Sequence changes in a minibinder against Alphapapillomavirus 2 protein E6

The target was protein E6 from Alphapapillomavirus 2: MAVAMSMDANCPKNIFLLCRNTGIGFDDLRLHCIFCTKQLTTTELQAFALRELNVVWRRGAPYGACARCLLVEGIARRLKYWEYSYYVSGVEEETKQSIDTQQIRCYMCHKPLVKEEKDRHRNEKRRLHKISGHWRGSCQYCWSRCTVRIPR

Starting minibinder: NPELRKALVEVAQEGNELMNKKDKEVDKEHEKMQKNGASKKDLREDQKKLKRDYLKEMIYYPDDIQEYWEKII

Backbone model:
Amino acid sequence: MAVAMSMDANCPKNIFLLCRNTGIGFDDLRLHCIFCTKQLTTTELQAFALRELNVVWRRGAPYGACARCLLVEGIARRLKYWEYSYYVSGVEEETKQSIDTQQIRCYMCHKPLVKEEKDRHRNEKRRLHKISGHWRGSCQYCWSRCTVRIPR
Amino acid sequence: NPELRKALVEVAQEGNELMNKKDKEVDKEHEKMQKNGASKKDLREDQKKLKRDYLKEMIYYPDDIQEYWEKII
């Protein structure tokens, strides 16, 4: 079974499956950031998992992304790849799907928005942003534009 | 590539405030255009014009970095 399993079984993208397959407890898992090579702290590892981000494999070794690099990438990619922005109704019309059925990540911290956060965009008339072909919004923690800063 | 990474961080640090200002300008322009009956196509074209005012040309992503991002997200 183990020998015949796919590359996903040996190089899983899911962080909890990685822990299961290696026998390493989540709190003992050592992941490095694919962008800056620093080891993720336990808090960063928890945040990576909670944001439903995927493990990336390079030369047989697993990587994640630290909080600082995720923020830097979010800001930089909005600068480079922003296309246009619509209110929720415009997004629903364009995609022909309710916003409730779409995964929409925060463009700063990359957490998938929960229903309440999606509803907030509708109720407060805050636009969603199309970045590299994907609709992004703001989570509760990144809602205030002026409070999110790149840590040193 | 550490040098590319450093440049990206510097652009992101300076660009965040610029983009927040730009976002407010986009909000104002969107409201104005909706009051004037603009189509969604008109909104997209207007927003493309507003995009030209930022420093995106200084951001460079090698193909492997782009691939890593697409796999993580």

All structures and all shifts in binding described here were computed, and none was checked by experiment.

1. Met19Phe and Ile73Gln together gave a predicted gain in binding over the starting design. In the binder's first helix, Phe19 kept the methionine's contacts with target Arg78 and Leu79 and also reached Trp82, a plausible partner for an aromatic ring. At the binder's C terminus, Gln73 exchanged contacts with target Arg105 and His110 for a hydrogen bond to Arg136. Neither change was tested alone, and both were carried forward as the parent sequence.

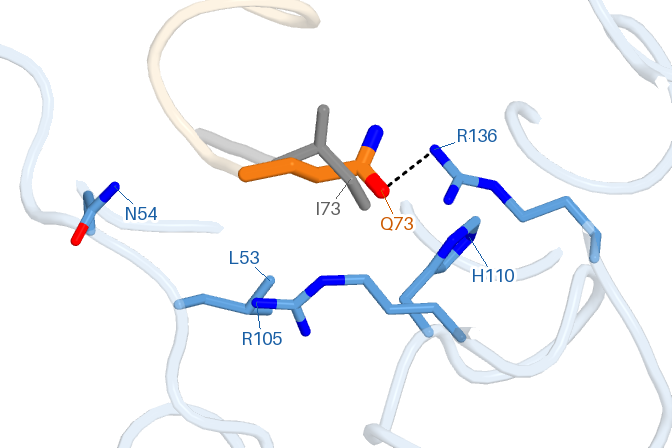
Ile73Gln, with the old side chain in gray, the new one in orange, and target Leu53, Asn54, Arg105, His110 and Arg136 in blue. Only one of the repeated predictions is pictured each time, with dashes for its possible hydrogen bonds; only those that persist from model to model count as bonds in the text.

2. With Gln34Asn and Ile72Pro, predicted binding was weaker, and the parent sequence was retained. Either amide at binder position 34 only grazed target Tyr87. Ile72, at the end of the binder's second helix, had rested against target Phe48, Val56 and Ala65 and formed a main-chain hydrogen bond with Asn54. Proline, which lacks an amide hydrogen, kept none of these interactions, which may explain the loss.

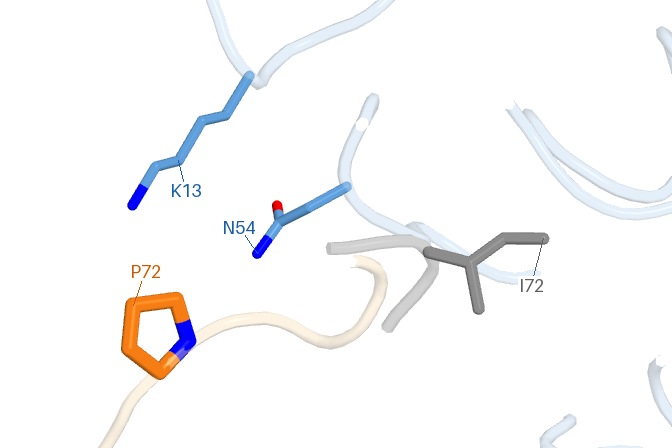
Ile72Pro near target Lys13 and Asn54, with the old binder superimposed on the new pose.

3. Val9Trp and Gln34Tyr, both in the first helix, produced a large predicted loss and were discarded. Binder Trp9 kept target Ile150 and reached Arg68 and Arg152 but left Val72, while binder Tyr34 settled against target Tyr87. The hydrogen bond from binder Asn20 to target Arg78 also disappeared. The indole may have been too bulky for the valine's site, although its effect was not isolated.

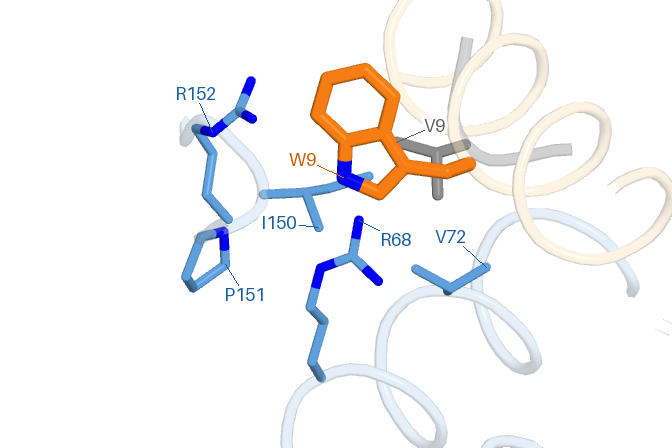
Val9Trp with target Arg68, Val72, Ile150, Pro151 and Arg152.

4. Leu8Gly and Lys51Leu left computed binding essentially unchanged and were not adopted. Glycine removed the first-helix leucine's contact with target Val72, whereas Leu51 in the second helix lay against target Trp82 as the lysine had. Binder Arg52 also engaged that tryptophan, so the missing contact may have been either minor or compensated.

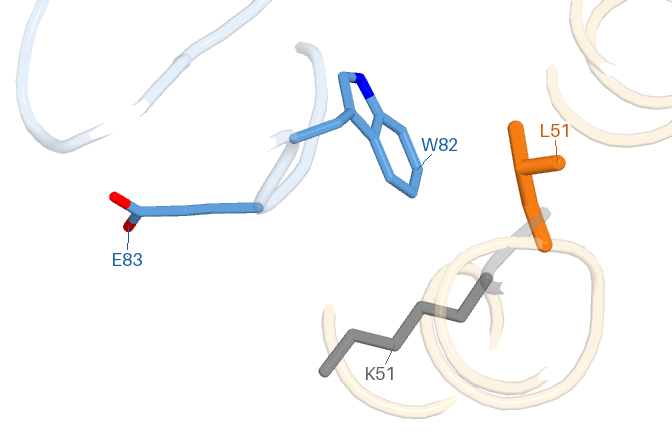
Lys51Leu beside target Trp82 and Glu83.

5. For Leu8Trp with Gln13Tyr, predicted binding was about level with the parent sequence, which was kept. Binder Trp8 extended from target Val72 to Glu73 and Ala76. Binder Tyr13 replaced hydrogen bonds to the target backbone at Val148 and Ile150 with packing against Ile75, Ile150 and Arg152. The added aromatic surface on the first helix brought no net benefit.

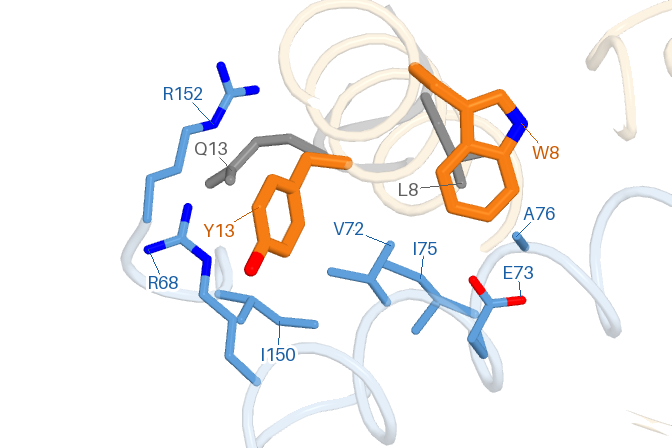
Gln13Tyr and Leu8Trp with target residues including Val72, Glu73, Ile75, Ala76, Ile150 and Arg152.

6. Tyr61Ser and Tyr68Asp, in the second helix, lowered computed binding and were dropped. Binder Tyr61 had hydrogen-bonded to target Glu73 and lain against Arg77, Lys80 and Tyr81, whereas the short serine made no lasting contact. Binder Asp68 still touched target Ile34 and formed a salt bridge with Arg58. That new charge pair apparently could not make up for the removal of the rings.

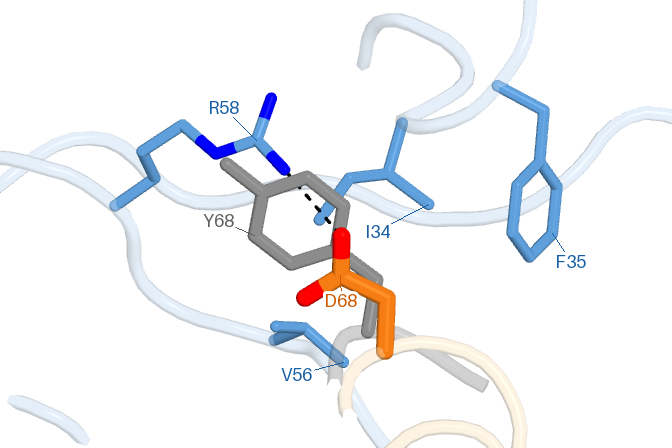
Tyr68Asp with target Ile34, Phe35, Val56 and Arg58.

7. The single change Arg5Glu made predicted binding much weaker and was rejected. In the parent sequence this arginine, early in the first helix, had no persistent partner, whereas the glutamate formed a salt bridge with target Arg68. Further along, binder Val9, Ala12 and Asn20 lost their respective interactions with target Val72, Ile75 and Arg78. The new attraction may have drawn the helix out of a better position.

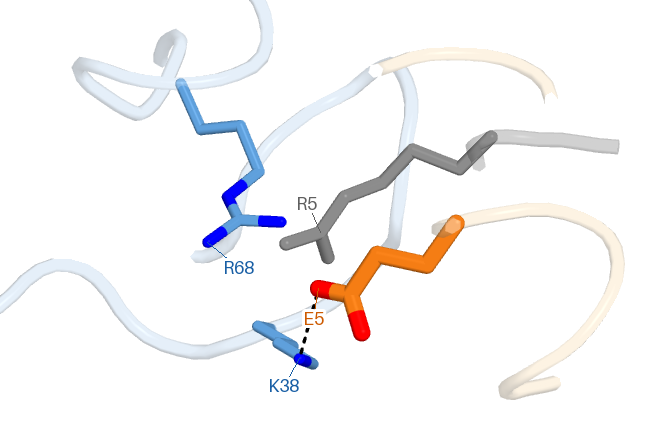
Arg5Glu near target Lys38 and Arg68, with the old binder superimposed on the new pose.

8. When Glu17Ile was combined with Phe19His, computed binding went down sharply, and neither change was kept. Binder position 17 gave up only a marginal contact with target Thr147. His19 retained the phenylalanine's target neighbors and hydrogen-bonded to Arg78, which lost its bond to binder Asn16. A more polar ring may suit target Leu79 and Trp82 less well, but the contacts did not readily explain so large a drop.

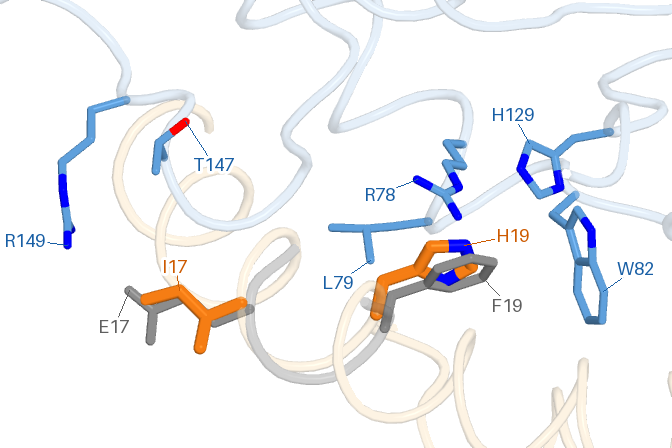
Phe19His and Glu17Ile with target Arg78, Leu79, Trp82, His129, Thr147 and Arg149.

9. Leu55Val had no appreciable effect on predicted binding, and the parent sequence stood. The shorter side chain, midway along the second helix, almost lost touch with target Leu79, and no other contacts changed. The leucine's packing there therefore seemed to contribute little.

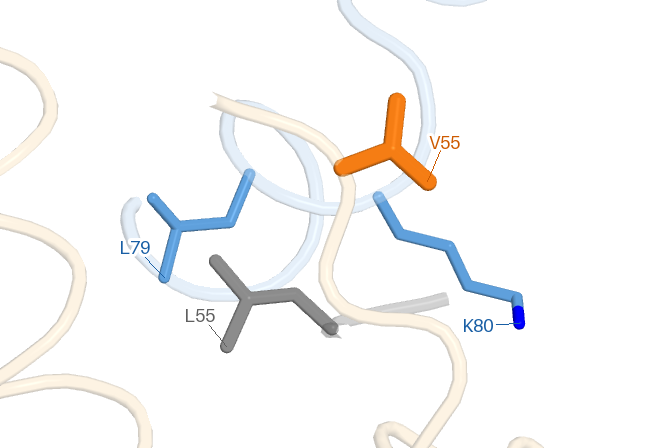
Leu55Val near target Leu79 and Lys80, with the old binder superimposed on the new pose.

10. Arg44Trp resulted in a predicted loss and was set aside. From the second helix, the arginine had lain along target Tyr84 and Tyr86 and hydrogen-bonded to the latter. Tryptophan kept only the packing with Tyr86. These tyrosines probably favor a flexible side chain that can rest against them while placing a polar tip.

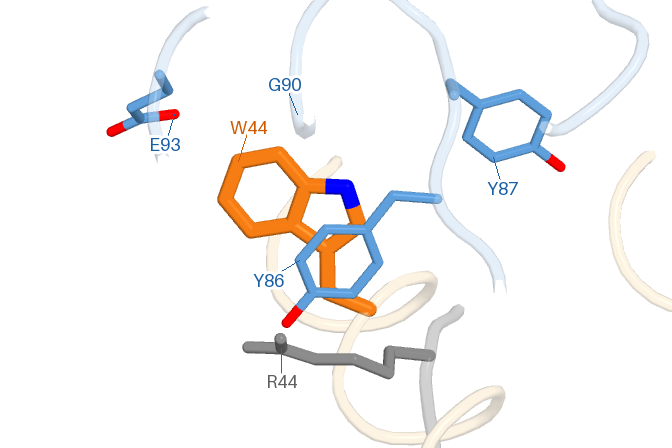
Arg44Trp with target Tyr86, Tyr87, Gly90 and Glu93, the old binder being superimposed on the new pose.

11. The mutant carrying Leu55Glu and Tyr61Asn showed weaker predicted binding and was not retained. Binder Glu55 withdrew from target Leu79, and binder Asn61 offered a hydrogen bond to target Lys80 in place of the tyrosine's broad contact. As in mutant 6, a small polar residue at position 61 accompanied a loss, but again a second change prevented firm attribution.

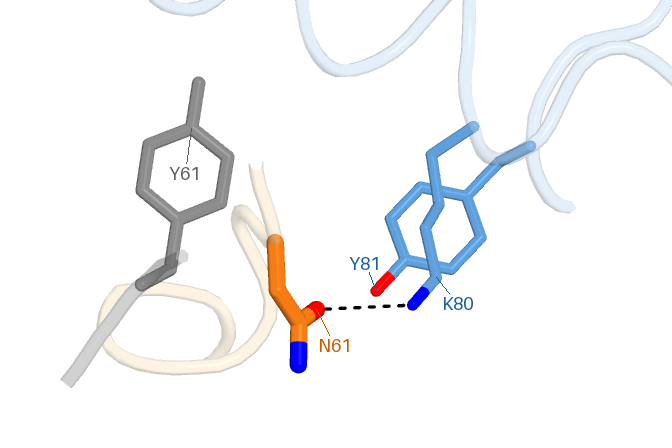
Tyr61Asn near target Lys80 and Tyr81, with the old binder superimposed on the new pose.

12. After Val26Ile, computed binding stayed about the same, so valine remained. The extra carbon let this first-helix residue meet target Trp82 and Arg127, where valine had only brushed the arginine. Binder Ile59 meanwhile lost its packing against target Lys80, which may have offset the closer fit.

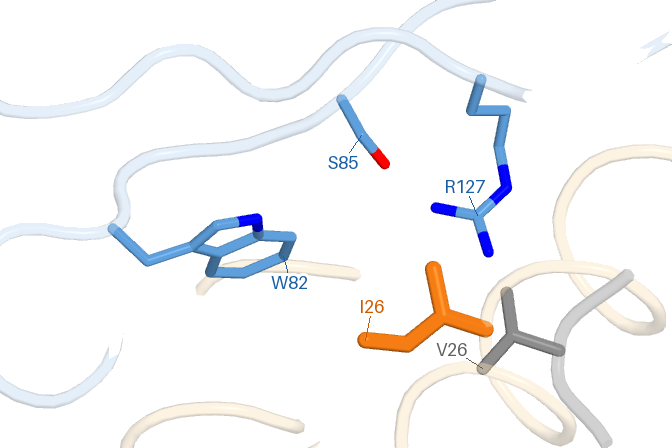
Val26Ile with target Trp82, Ser85 and Arg127.

13. Lys48Leu and Tyr68Lys, both in the second helix, weakened predicted binding and were discarded. Binder Leu48 scarcely reached target Glu83. Binder Lys68 lay against target Ile34 and Phe35 but placed a positive charge beside Arg58, formerly the tyrosine's hydrogen-bond partner. Repulsion was a plausible contributor, although binder Ile59 also lost interactions with target Leu79 and Lys80.

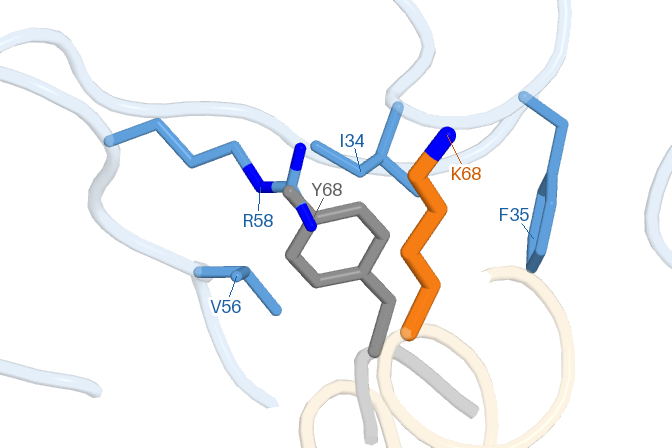
Tyr68Lys with target Ile34, Phe35, Val56 and Arg58.

14. Gln66His was roughly neutral for predicted binding and was not carried forward. The glutamine, late in the second helix, had hydrogen-bonded to target Tyr81. Histidine leaned on that ring and bonded to target Arg77 instead, in what appeared to be an even exchange.

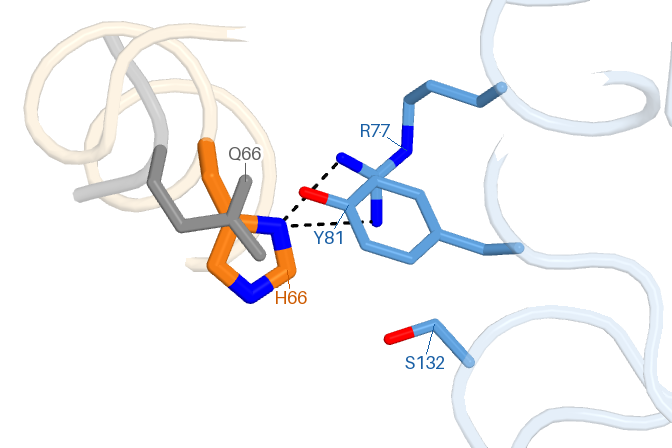
Gln66His with target Arg77, Tyr81 and Ser132.

15. With Glu31Ser, computed binding held steady, and the parent sequence was again kept. Both side chains at this first-helix position made only glancing contact with target Tyr87, and the other contacts were unaltered, consistent with a peripheral site.

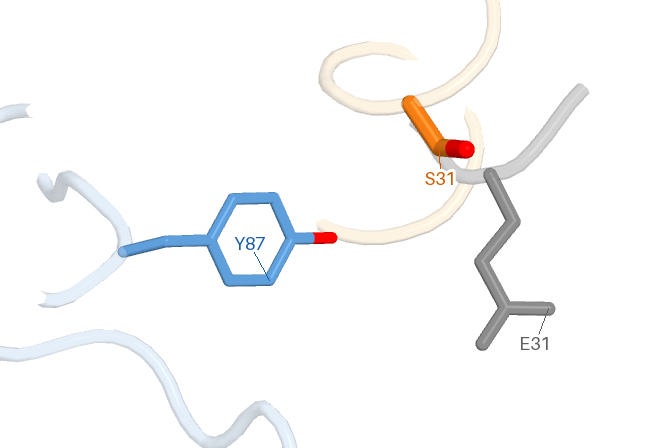
Glu31Ser beside target Tyr87.

16. Leu8Val together with Phe19Ile caused a large predicted loss, and both were rejected. Binder Val8 only skimmed target Val72. Binder Ile19 remained on target Arg78 and Leu79 but no longer reached Trp82, and Arg78 lost its hydrogen bonds to binder Asn16 and Asn20. Because mutants with glycine or tryptophan at position 8 had been neutral, removal of the phenyl ring was the likelier cause.

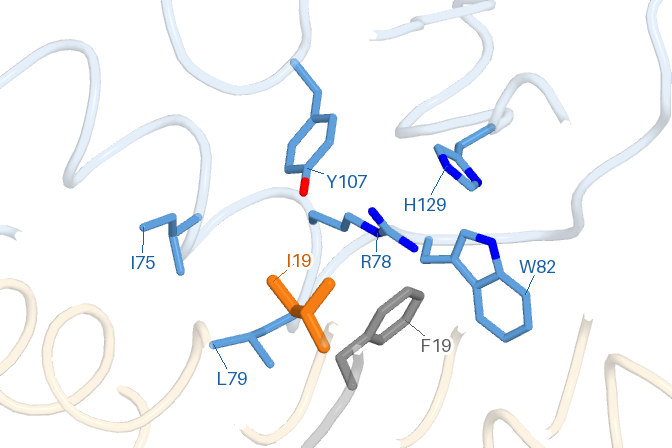
Phe19Ile with target Ile75, Arg78, Leu79, Trp82, Tyr107 and His129.

17. Lys40Leu made predicted binding stronger, and this mutant became the parent sequence. Near the start of the second helix, the lysine had touched target Tyr86 and formed a salt bridge with Glu93. Leucine fitted against target Tyr86, Gly90 and Glu93, and its backbone hydrogen-bonded to Tyr86. Nonpolar packing beside the glycine was apparently worth more than the charge pair, perhaps because surface salt bridges compete with water.

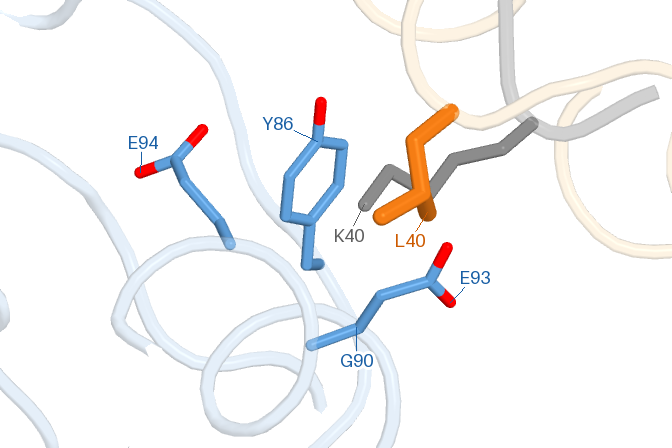
Lys40Leu with target Tyr86, Gly90, Glu93 and Glu94.

18. With Lys41Trp, computed binding went down relative to the new parent sequence, which was retained. The lysine had been at the fringe of target Tyr86, and tryptophan found no stable partner. Binder Arg44, a helical turn away, lost its hydrogen bond to that tyrosine. The same bond had been lost in mutant 10, suggesting an indirect cost here.

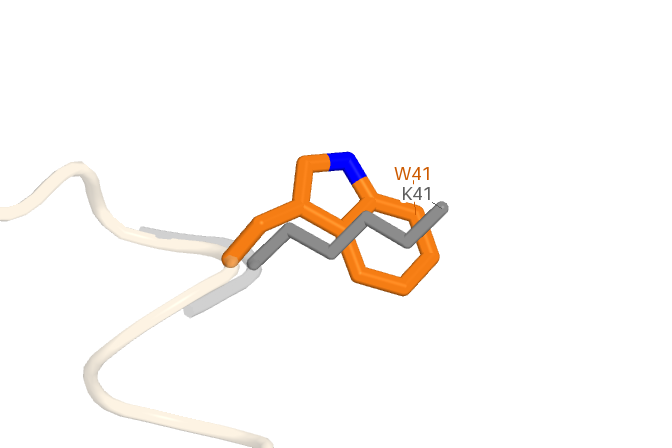
Lys41Trp, with no target residue near enough to be drawn.

19. Lys22Met and Pro62Tyr yielded a predicted gain, and both were kept. Neither original residue had consistently touched the target. Met22 in the binder's first helix now met target Trp82, while Tyr62 in the second lay against target Ala76 and Lys80. The pose shifted, bringing binder Arg5 and Val9 against target Arg68 and breaking a salt bridge between Arg5 and target Glu73. Added nonpolar contact and removal of a proline from a helix could both have helped, but their contributions were not separated.

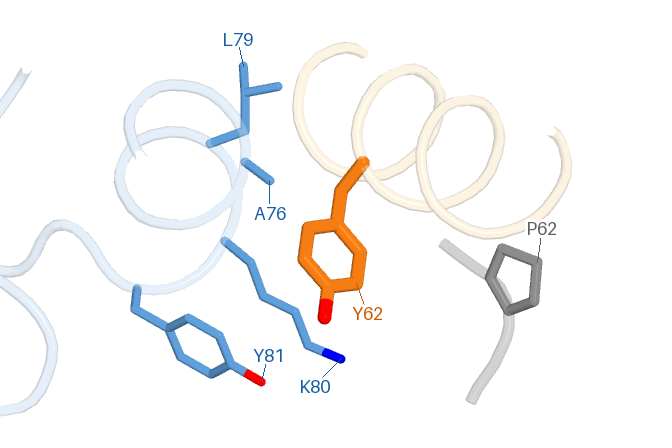
Pro62Tyr with target Ala76, Leu79, Lys80 and Tyr81, the old binder being superimposed on the new pose.

Mutant 19 was the best design overall and carried Met19Phe, Lys22Met, Lys40Leu, Pro62Tyr and Ile73Gln. Its predicted binding was much stronger than that of the starting design, and its interface was modelled with confidence.

Final sequence: NPELRKALVEVAQEGNELFNKMDKEVDKEHEKMQKNGASLKDLREDQKKLKRDYLKEMIYYYDDIQEYWEKIQ

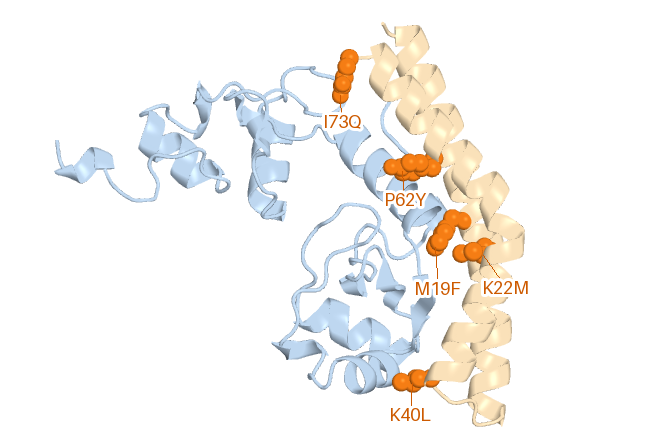
The final complex, with the target in pale blue, the binder in pale orange and the side chains that differ from the start as orange spheres.

Taken together, the predictions favored nonpolar side chains at a few binder sites. These were phenylalanine at position 19 and methionine at 22 against target Trp82, leucine at 40 against target Tyr86 and Gly90, and tyrosine at 62 against target Ala76 and Lys80. Only the benefit of Leu40 was isolated by a single change. Arginine was preferred to tryptophan at binder position 44, where it hydrogen-bonded to target Tyr86. The final model also featured binder residues that were never varied: Asp23 and Asp27 paired with target Arg127, Asn16 and Gln47 hydrogen-bonded to target Arg78 and Ser85, respectively, and Trp69 covered target Phe35 and Val72.

The predictions disfavored glutamate at binder position 5, despite its salt bridge, and tryptophan at 41. On the weaker evidence of paired changes, they also disfavored histidine or isoleucine at 19, tryptophan at 9, small polar residues at 61, aspartate or lysine at 68 and proline at 72. Binder Tyr61 and Tyr68 lay outside the final interface, so those preferences may apply only to the earlier pose. Extra bulk or a new charge pair was not enough in itself, and the predictions mainly rewarded nonpolar contact that fitted the target surface around Trp82 and Tyr86.